# Mutating a minibinder against Weissella sigma-70

The starting design is an 89-residue helical minibinder aimed at RNA polymerase subunit sigma-70 from Weissella.

Starting design: SIDFESMSLEELAALFDNQEEARRLLNGDDENFDALLRALASNAGSDEARREIMEMVSAGDYDSPFSRYMLFKSLLDILESERARRRRQ

Target, possibly a single domain of the protein: MLSILEQEKELDVKQKQKNVKEFFEKELPIIMIRAHTSYIDLESPLIDDMPKVKHNDNTTDTKLTVYMQSKIWLSQILEAMQAVPERPRAFLKYQYLQRLKWLEIEDITGYSSRSGLHFLNQGFISFANAFVDIYDFRAWLN

The two are predicted to dock like this:
């Protein structure tokens, strides 16, 4: 029988996974649209072709826009994804960046949908841990 | 009721030391969200910057808990950075 602390920890993990999944399903696509960024753009080696929100020191002259803010958020999200272990990260990319159908993912990877779901769930937790200082996906019970 | 618009940038940042409480504050009442945004914009270095913040917020339609929290935290960071830069000049 799980202790009270172990039961709370287990619920926190399940809710964290749900929260991250909802983020990838609902928030990330909107952020990418507002940043004018597609999966193809993310594979570009020249990230500096992004608009005037740049690496340089002229940030005080940059106009605050939905586009600029979304580019910044997307950069933070991609950095956190790079911290996710390779296999789970690949499944996050296939499912949520490339938006492949499950049959396509199975063809590419050779993994079943059950195994793929396992990797996705690992990816959600790893992403949440990497993103915790930016946005904490932990569930607080009521 | 708390008068957010009289708060300094430091006081506003302190509201966000606890992420869960900050999110409850931002997401429990649209009037709180709006008042907090106006308070943040009041801490901008110019009327032009204040208007830019309010225009960006309106154009973005930030309605989700994630987007509201991220917007506020991002703007806090930008304004703190701007003020630090001005002090070095």
């Amino acid at each position: 029988m799980l202790s009270i602390l172990e039961q709370e920890k287990e619920l926190d993990v399940k809710q964290k996974q749900k929260n991250v999944k909802e983020f990838f399903e609902k928030e990330l696509p909107i952020i990418m649209i507002r940043a004018h960024t597609s999966y193809i753009d993310l594979e570009s080696p020249l990230i500096d072709d992004m608009p005037k929100v740049k690496h340089n020191d002229n940030t005080t002259d940059t106009k605050l826009t939905v586009y600029m803010q979304s580019k910044i958020w997307l950069s933070q999200i991609l950095e956190a994804m790079q911290a996710v272990p390779e296999r789970p990260r690949a499944f996050l990319k296939y499912q949520y960046l490339q938006r492949l159908k499950w049959l396509e993912i199975e063809d590419i990877t050779g993994y079943s949908s059950r195994s793929g779901l396992h990797f996705l769930n690992q990816g959600f937790i790893s992403f949440a841990n990497a993103f915790v200082d930016i946005y904490d996906f932990r569930a607080w019970l009521n | 009721s708390i008068d957010f618009e009289s708060m300094s940038l430091e006081e506003l940042a302190a509201l966000f030391d606890n992420q869960e409480e900050a999110r409850r504050l931002l997401n429990g009442d649209d009037e709180n969200f709006d008042a907090l945004l106006r308070a943040l914009a009041s801490n901008a270095g110019s009327d032009e910057a204040r208007r830019e913040i309010m225009e960006m917020v309106s154009a973005g339609d930030y309605d989700s808990p994630f987007s509201r929290y991220m917007l506020f935290k991002s703007l806090l960071d930008i304004l703190e950075s701007e003020r630090a830069r001005r002090r070095r000049q």

The binder's helix 5 lays F66 and M70 across a largely hydrophobic patch formed by target F23, I31, W73, I134 and Y135. On one side, helix 2 meets the target loop carrying Y135, D136 and W140. On the other, helix 4 rests against target K63 to V66.

All structures and effects here come from comparing computer predictions, and none is measured. Each mutant is made from, and judged against, the working design, meaning the best one so far.

## Mutant 1

What happens when the binder takes Y to R at position 62, S to R at 64 and L to A at 71?

Result: Predicted binding is far weaker, and the model cannot place the binder reliably. Originally, Y62 and L71 touch target W73, and S64 hydrogen-bonds to target E27. Removing two neighbours of W73 may be costly, but no mutation is tested alone.

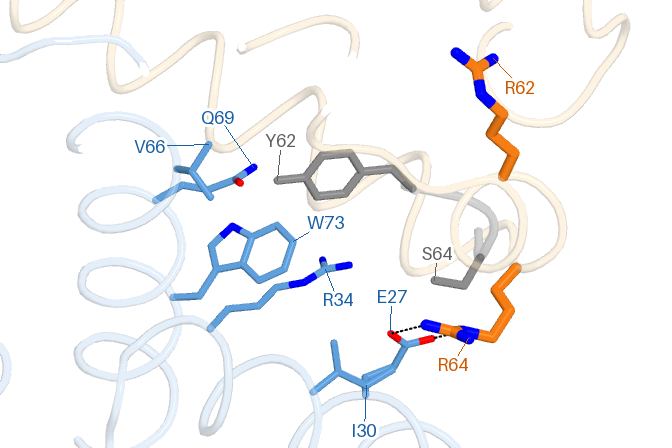
S to R at 64 and Y to R at 62 near target E27, R34 and W73, with old side chains gray, new ones orange and target residues blue. The close-ups each come from a single predicted structure, whose polar contacts are dashed; the text goes by what most predictions agree on, which may be fewer bonds.

## Mutant 2

How does the binder fare with S to G at position 64 and P to A at 65?

Result: It is much less likely to bind, by the model, and its placement is uncertain. Glycine lacks the hydroxyl that S64 offers target E27, while P65 only grazes target Y135. Both mutations add flexibility, which might loosen the start of helix 5.

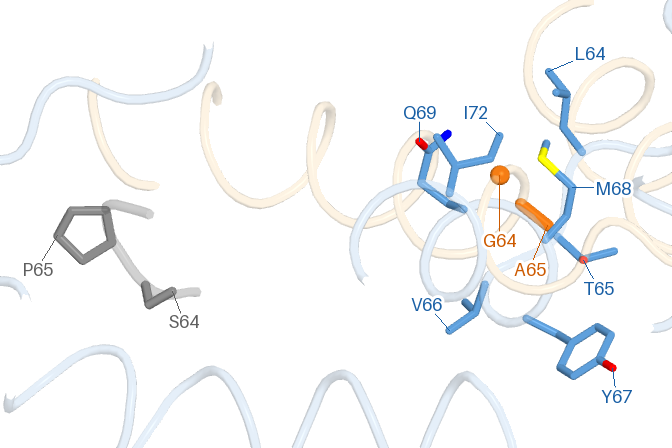
S to G at 64 and P to A at 65, overlaid on the earlier pose, with target L64 to Q69 and I72.

## Mutant 3

What follows from R to A at position 23 and Y to F at 69?

Result: The predicted effect is strongly negative, with no dependable pose. Binder R23 hydrogen-bonds to target Y135 and the D136 backbone, and binder Y69 lies against Y135. The mutations remove polar groups from both neighbours of that ring, though their separate costs are unknown.

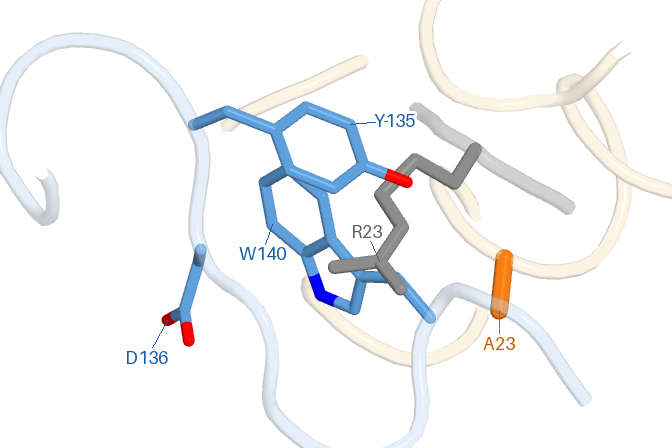
R to A at 23 beside target Y135, D136 and W140.

## Mutant 4

What do E to D at position 52 and M to R at 70 do?

Result: The mutant is a far poorer predicted binder. The shorter D52 loses target K63. R70 still touches target W73 and I134 and bonds to the I134 backbone, but leaves Y135. The binder moves, giving up its Q19 and E20 contacts. A charge plausibly suits this hydrophobic patch less than methionine does.

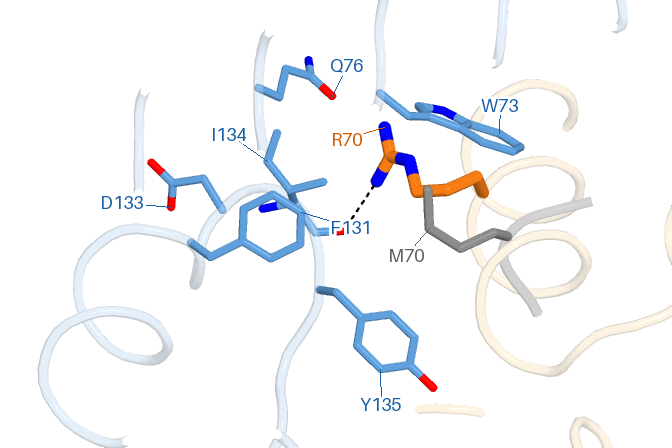
M to R at 70 among target W73, F131, I134 and Y135.

## Mutant 5

What is the effect of L to M at position 71 with R to Q at 85?

Result: Predicted binding weakens sharply. Binder L71 touches target W73 and R85 hydrogen-bonds to target T59, whereas neither replacement holds a lasting contact. The binder settles differently, with Q19 leaving target D136, and A22 and L26 replacing E20 against target W140.

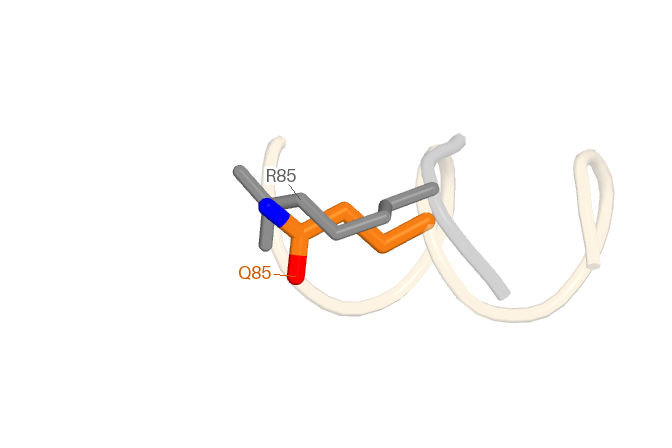
R to Q at 85, with the old binder overlaid on the new pose and no target residue near enough to draw.

## Mutant 6

And L to M at position 71 with R to Y at 85?

Result: This mutant is also much less likely to bind, by the model, which finds no convincing placement. The shared M71 suggests that branched leucine fits target W73 better than flexible methionine, but both mutants also lose R85, so the cause stays open.

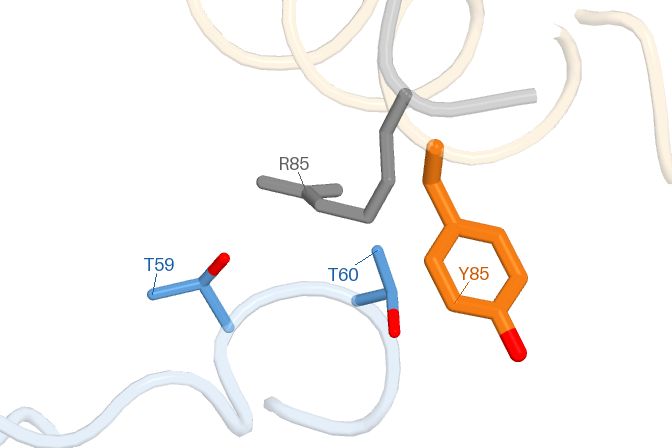
R to Y at 85, overlaid on the earlier pose, near target T59 and T60.

## Mutant 7

What comes of E to A at position 55, P to D at 65 and S to E at 81?

Result: Predicted binding is stronger, and this becomes the working design. Where proline only brushes target Y135, D65 hydrogen-bonds to it. Aspartate also suits the first turn of a helix. Positions 55 and 81 make no persistent contact before or after, so D65 is the likeliest contributor, although it is not isolated.

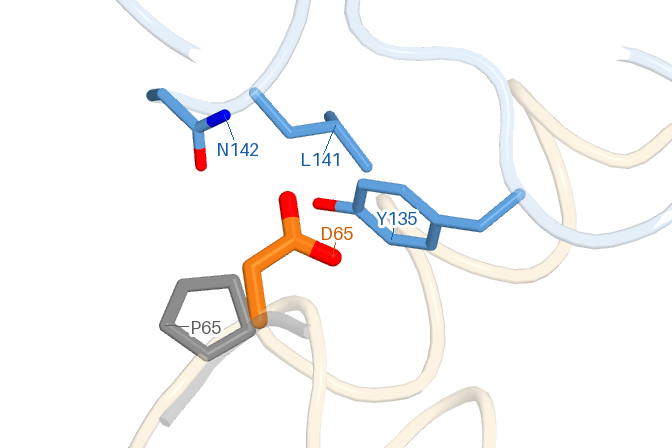
P to D at 65 beside target Y135, L141 and N142.

## Mutant 8

How do R to L at position 24, S to L at 74 and I to Q at 78 play out?

Result: The predicted effect is negative. L24 makes firmer contact with target L141. L74 touches target L64, Q69 and I72 but forfeits serine's hydrogen bonds to Q69 and W73. Polar Q78 largely loses isoleucine's contact with target K63 and L64. The added hydrophobic contacts apparently do not repay these losses.

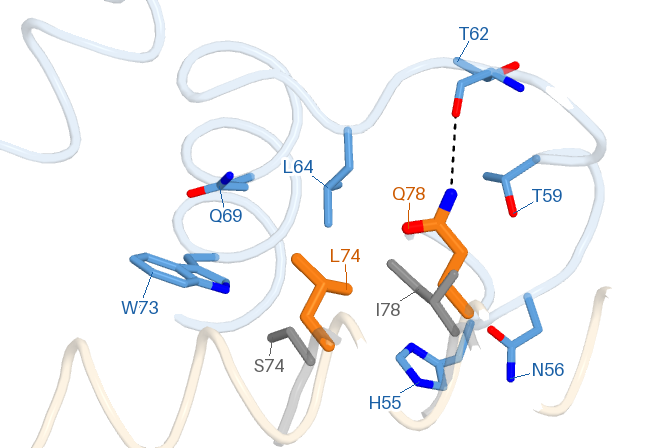
S to L at 74 and I to Q at 78 near target L64, Q69 and W73.

## Mutant 9

What if the binder takes R to M at position 23, I to V at 53 and Y to L at 69?

Result: It is a much poorer predicted binder, with no trustworthy pose. I53 normally touches target L64, while R23 and Y69 flank target Y135. As in mutant 3, those two change together, hinting that Y135 needs at least one of them.

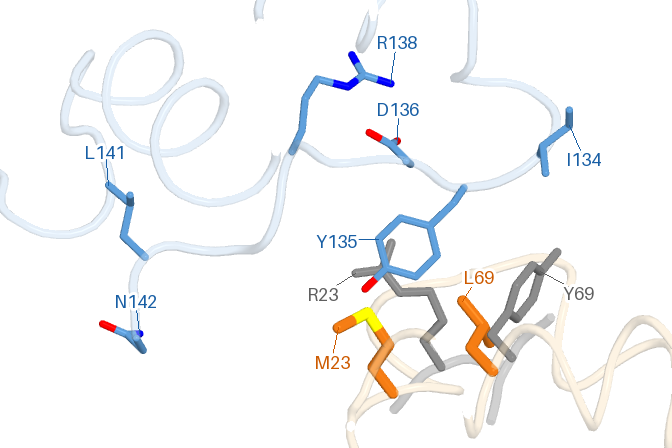
R to M at 23 and Y to L at 69 around target I134, Y135 and D136.

## Mutant 10

What about R to A at position 23, M to L at 56 and I to V at 78?

Result: Predicted binding is about the same, and the working design stays. A23 loses arginine's contacts, L56 keeps target L64 to V66 but loses Q69, and V78 only skims the target. Since A23 is tolerated here, mutant 3's decline may owe more to losing Y69, or to the combination.

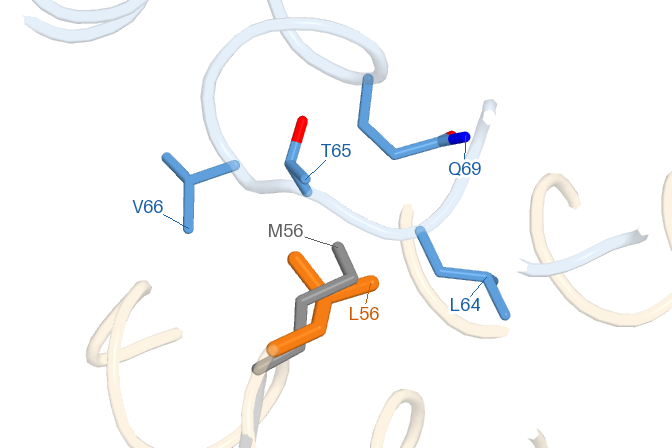
M to L at 56 against target L64, T65, V66 and Q69.

## Mutant 11

What results from Q to A at position 19, R to I at 23 and S to H at 74?

Result: The predicted effect is heavily negative. I23 still touches target Y135, but neither it nor A19 bonds to the target D136 backbone as Q19 and R23 do. Bulkier H74 trades hydrogen bonds with target Q69 and W73 for one to the K63 backbone, and binder M56 loses much of its footing. Either site could be responsible.

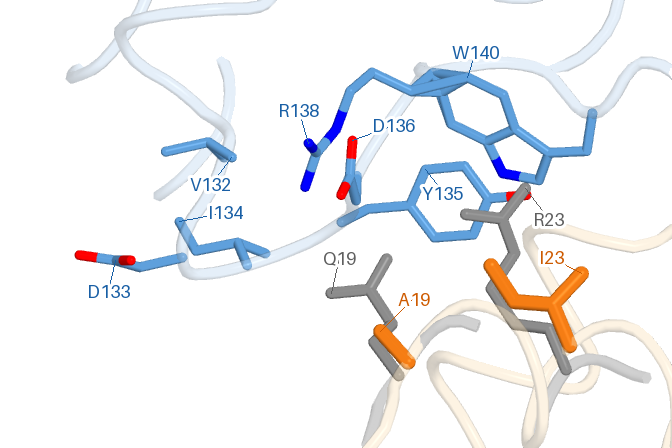
R to I at 23 and Q to A at 19 beside target Y135, D136 and W140.

## Mutant 12

How does the binder respond to D to E at position 61 and S to T at 74?

Result: It is more likely to bind, by the model, and becomes the working design. T74 keeps the hydrogen bond to target W73, drops the one to Q69 and touches I72, plausibly through its added methyl group. Binder Y62 now bonds to Q69, and E52 to the target L64 backbone. E61 loses a backbone hydrogen bond with target R34, so T74 looks the likelier contributor.

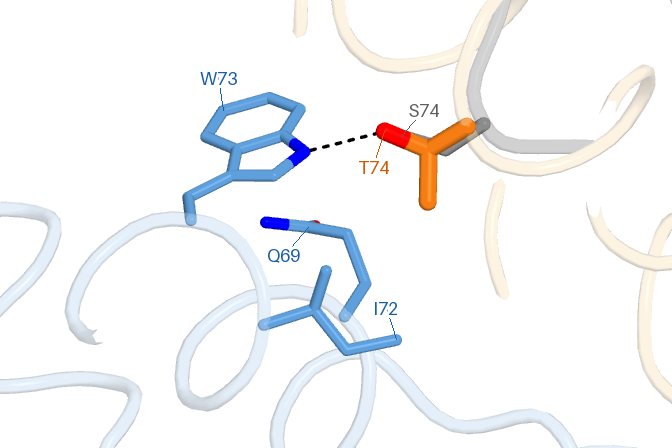
S to T at 74 among target Q69, I72 and W73.

## Mutant 13

What happens with R to W at position 23 and M to W at 70?

Result: Predicted binding is far weaker, and no pose is credible. R23 lies along target Y135, W140 and L141, while M70 fits among target W73, I134 and Y135. A large, rigid ring may not fit where methionine bends into place, though W23 could also contribute.

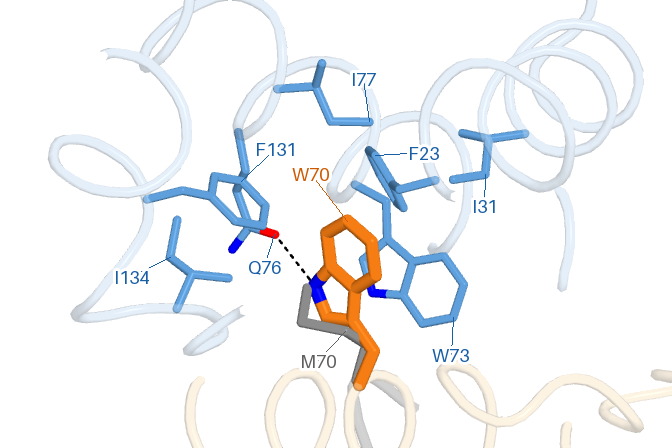
M to W at 70 among target F23, I31, W73, F131 and I134.

## Mutant 14

What is the outcome of R to M at position 23 and E to W at 61?

Result: This is a poorer predicted binder. M23 retains target Y135 and W140 but loses L141 and both hydrogen bonds. W61 gains a backbone bond with target R34 and reaches V66, while binder M56 leaves V66 and Y62 leaves target Q69. The new ring may be displacing its neighbours.

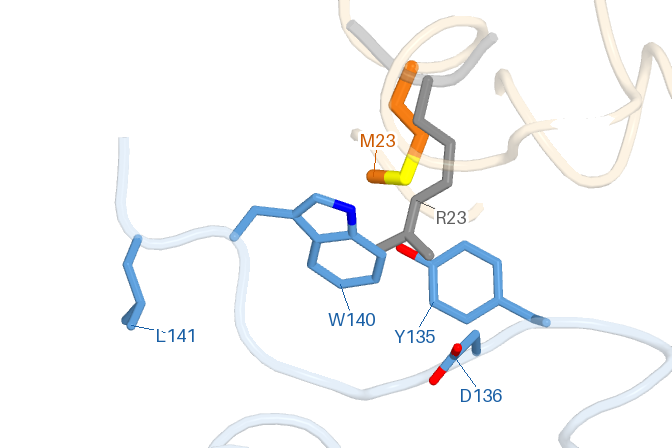
R to M at 23 beside target Y135, D136, W140 and L141.

## Mutant 15

Where do R to G at position 23 and E to N at 82 lead?

Result: The predicted effect is roughly neutral, so the working design is kept. G23 gives up all of arginine's contacts. Unlike glutamate, N82 reaches target D61 and hydrogen-bonds to the target T62 backbone. This gain may offset the loss, or R23 may matter less than its contacts suggest.

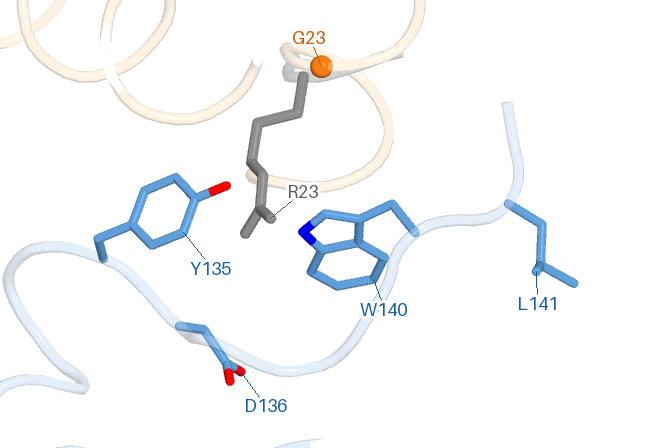
R to G at 23 near target Y135, D136, W140 and L141.

## Mutant 16

What do E to T at position 52, M to L at 56 and R to A at 85 bring?

Result: The mutant is far less likely to bind, by the model. T52 touches target L64 but loses glutamate's backbone hydrogen bond there and its contact with K63. L56 keeps methionine's contacts and adds Q69, while A85 loses only a faint touch on target N58. With L56 tolerated in mutant 10, suspicion falls on position 52, though 85 is not cleared.

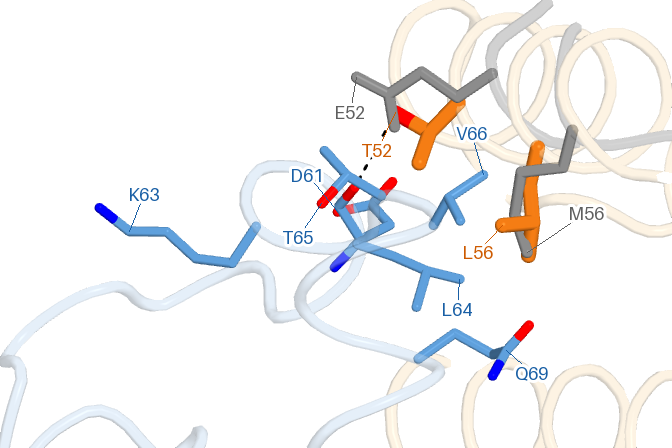
M to L at 56 and E to T at 52 along target K63, L64, T65 and V66.

## Mutant 17

How do F to G at position 66, M to Y at 70 and L to I at 71 turn out?

Result: Predicted binding drops steeply, leaving the pose unresolved. Glycine removes a ring that touches target F23, E27, I31, W73 and Y135, and it tends to destabilize helices. The other mutations reshape two more neighbours of W73, so F66 cannot take all the blame.

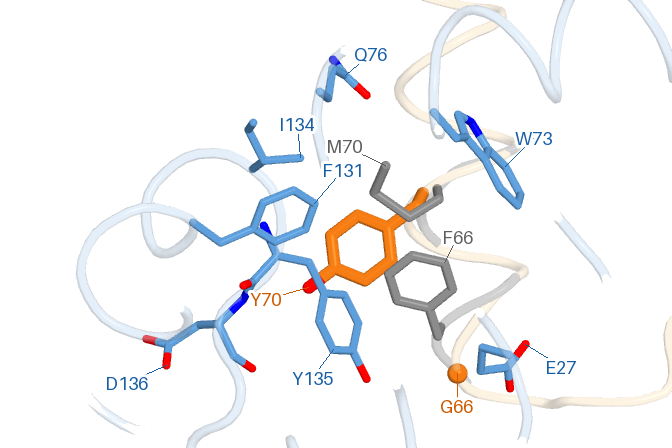
M to Y at 70 and F to G at 66, overlaid on the earlier pose, near target E27, W73, I134 and Y135.

## The best design and what the target wants

Mutant 12 is the best overall, a far better predicted binder than the start, with a confidently modelled interface. It carries E to A at 55, D to E at 61, P to D at 65, S to T at 74 and S to E at 81.

Final design: SIDFESMSLEELAALFDNQEEARRLLNGDDENFDALLRALASNAGSDEARREIMAMVSAGEYDSDFSRYMLFKTLLDILEEERARRRRQ

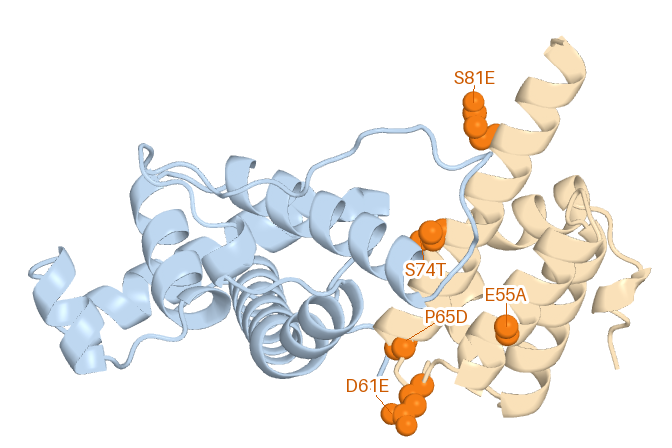
The whole final complex, with the target pale blue, the binder pale orange and side chains that differ from the start as orange spheres.

Mutations always come in groups here, so single-position preferences are inferences. The predictions favor a hydrophobic centre on helix 5: an aromatic F66, a flexible, uncharged M70 and a leucine at 71, all meeting target W73. Beside them, they favor a small hydroxyl side chain at 74, preferably threonine, which bonds to W73 and touches target I72.

Around target Y135, they favor a hydrogen-bond acceptor at binder 65 and tyrosine at 69, with Q19 bonding to the target D136 backbone. R23 is replaceable in some combinations. At target K63 to V66, they favor a long glutamate at binder 52 and aliphatic side chains at 53, 56 and 78. Binder Y62 and S64 are worth keeping for their bonds to target Q69 and E27.

The predictions argue against charge or large rings at 70, bulk at 74, shortening 52, and changing 23 and 69 together. Every mutant that replaces L71 or R85 also fares much worse in the model, so both are best left alone.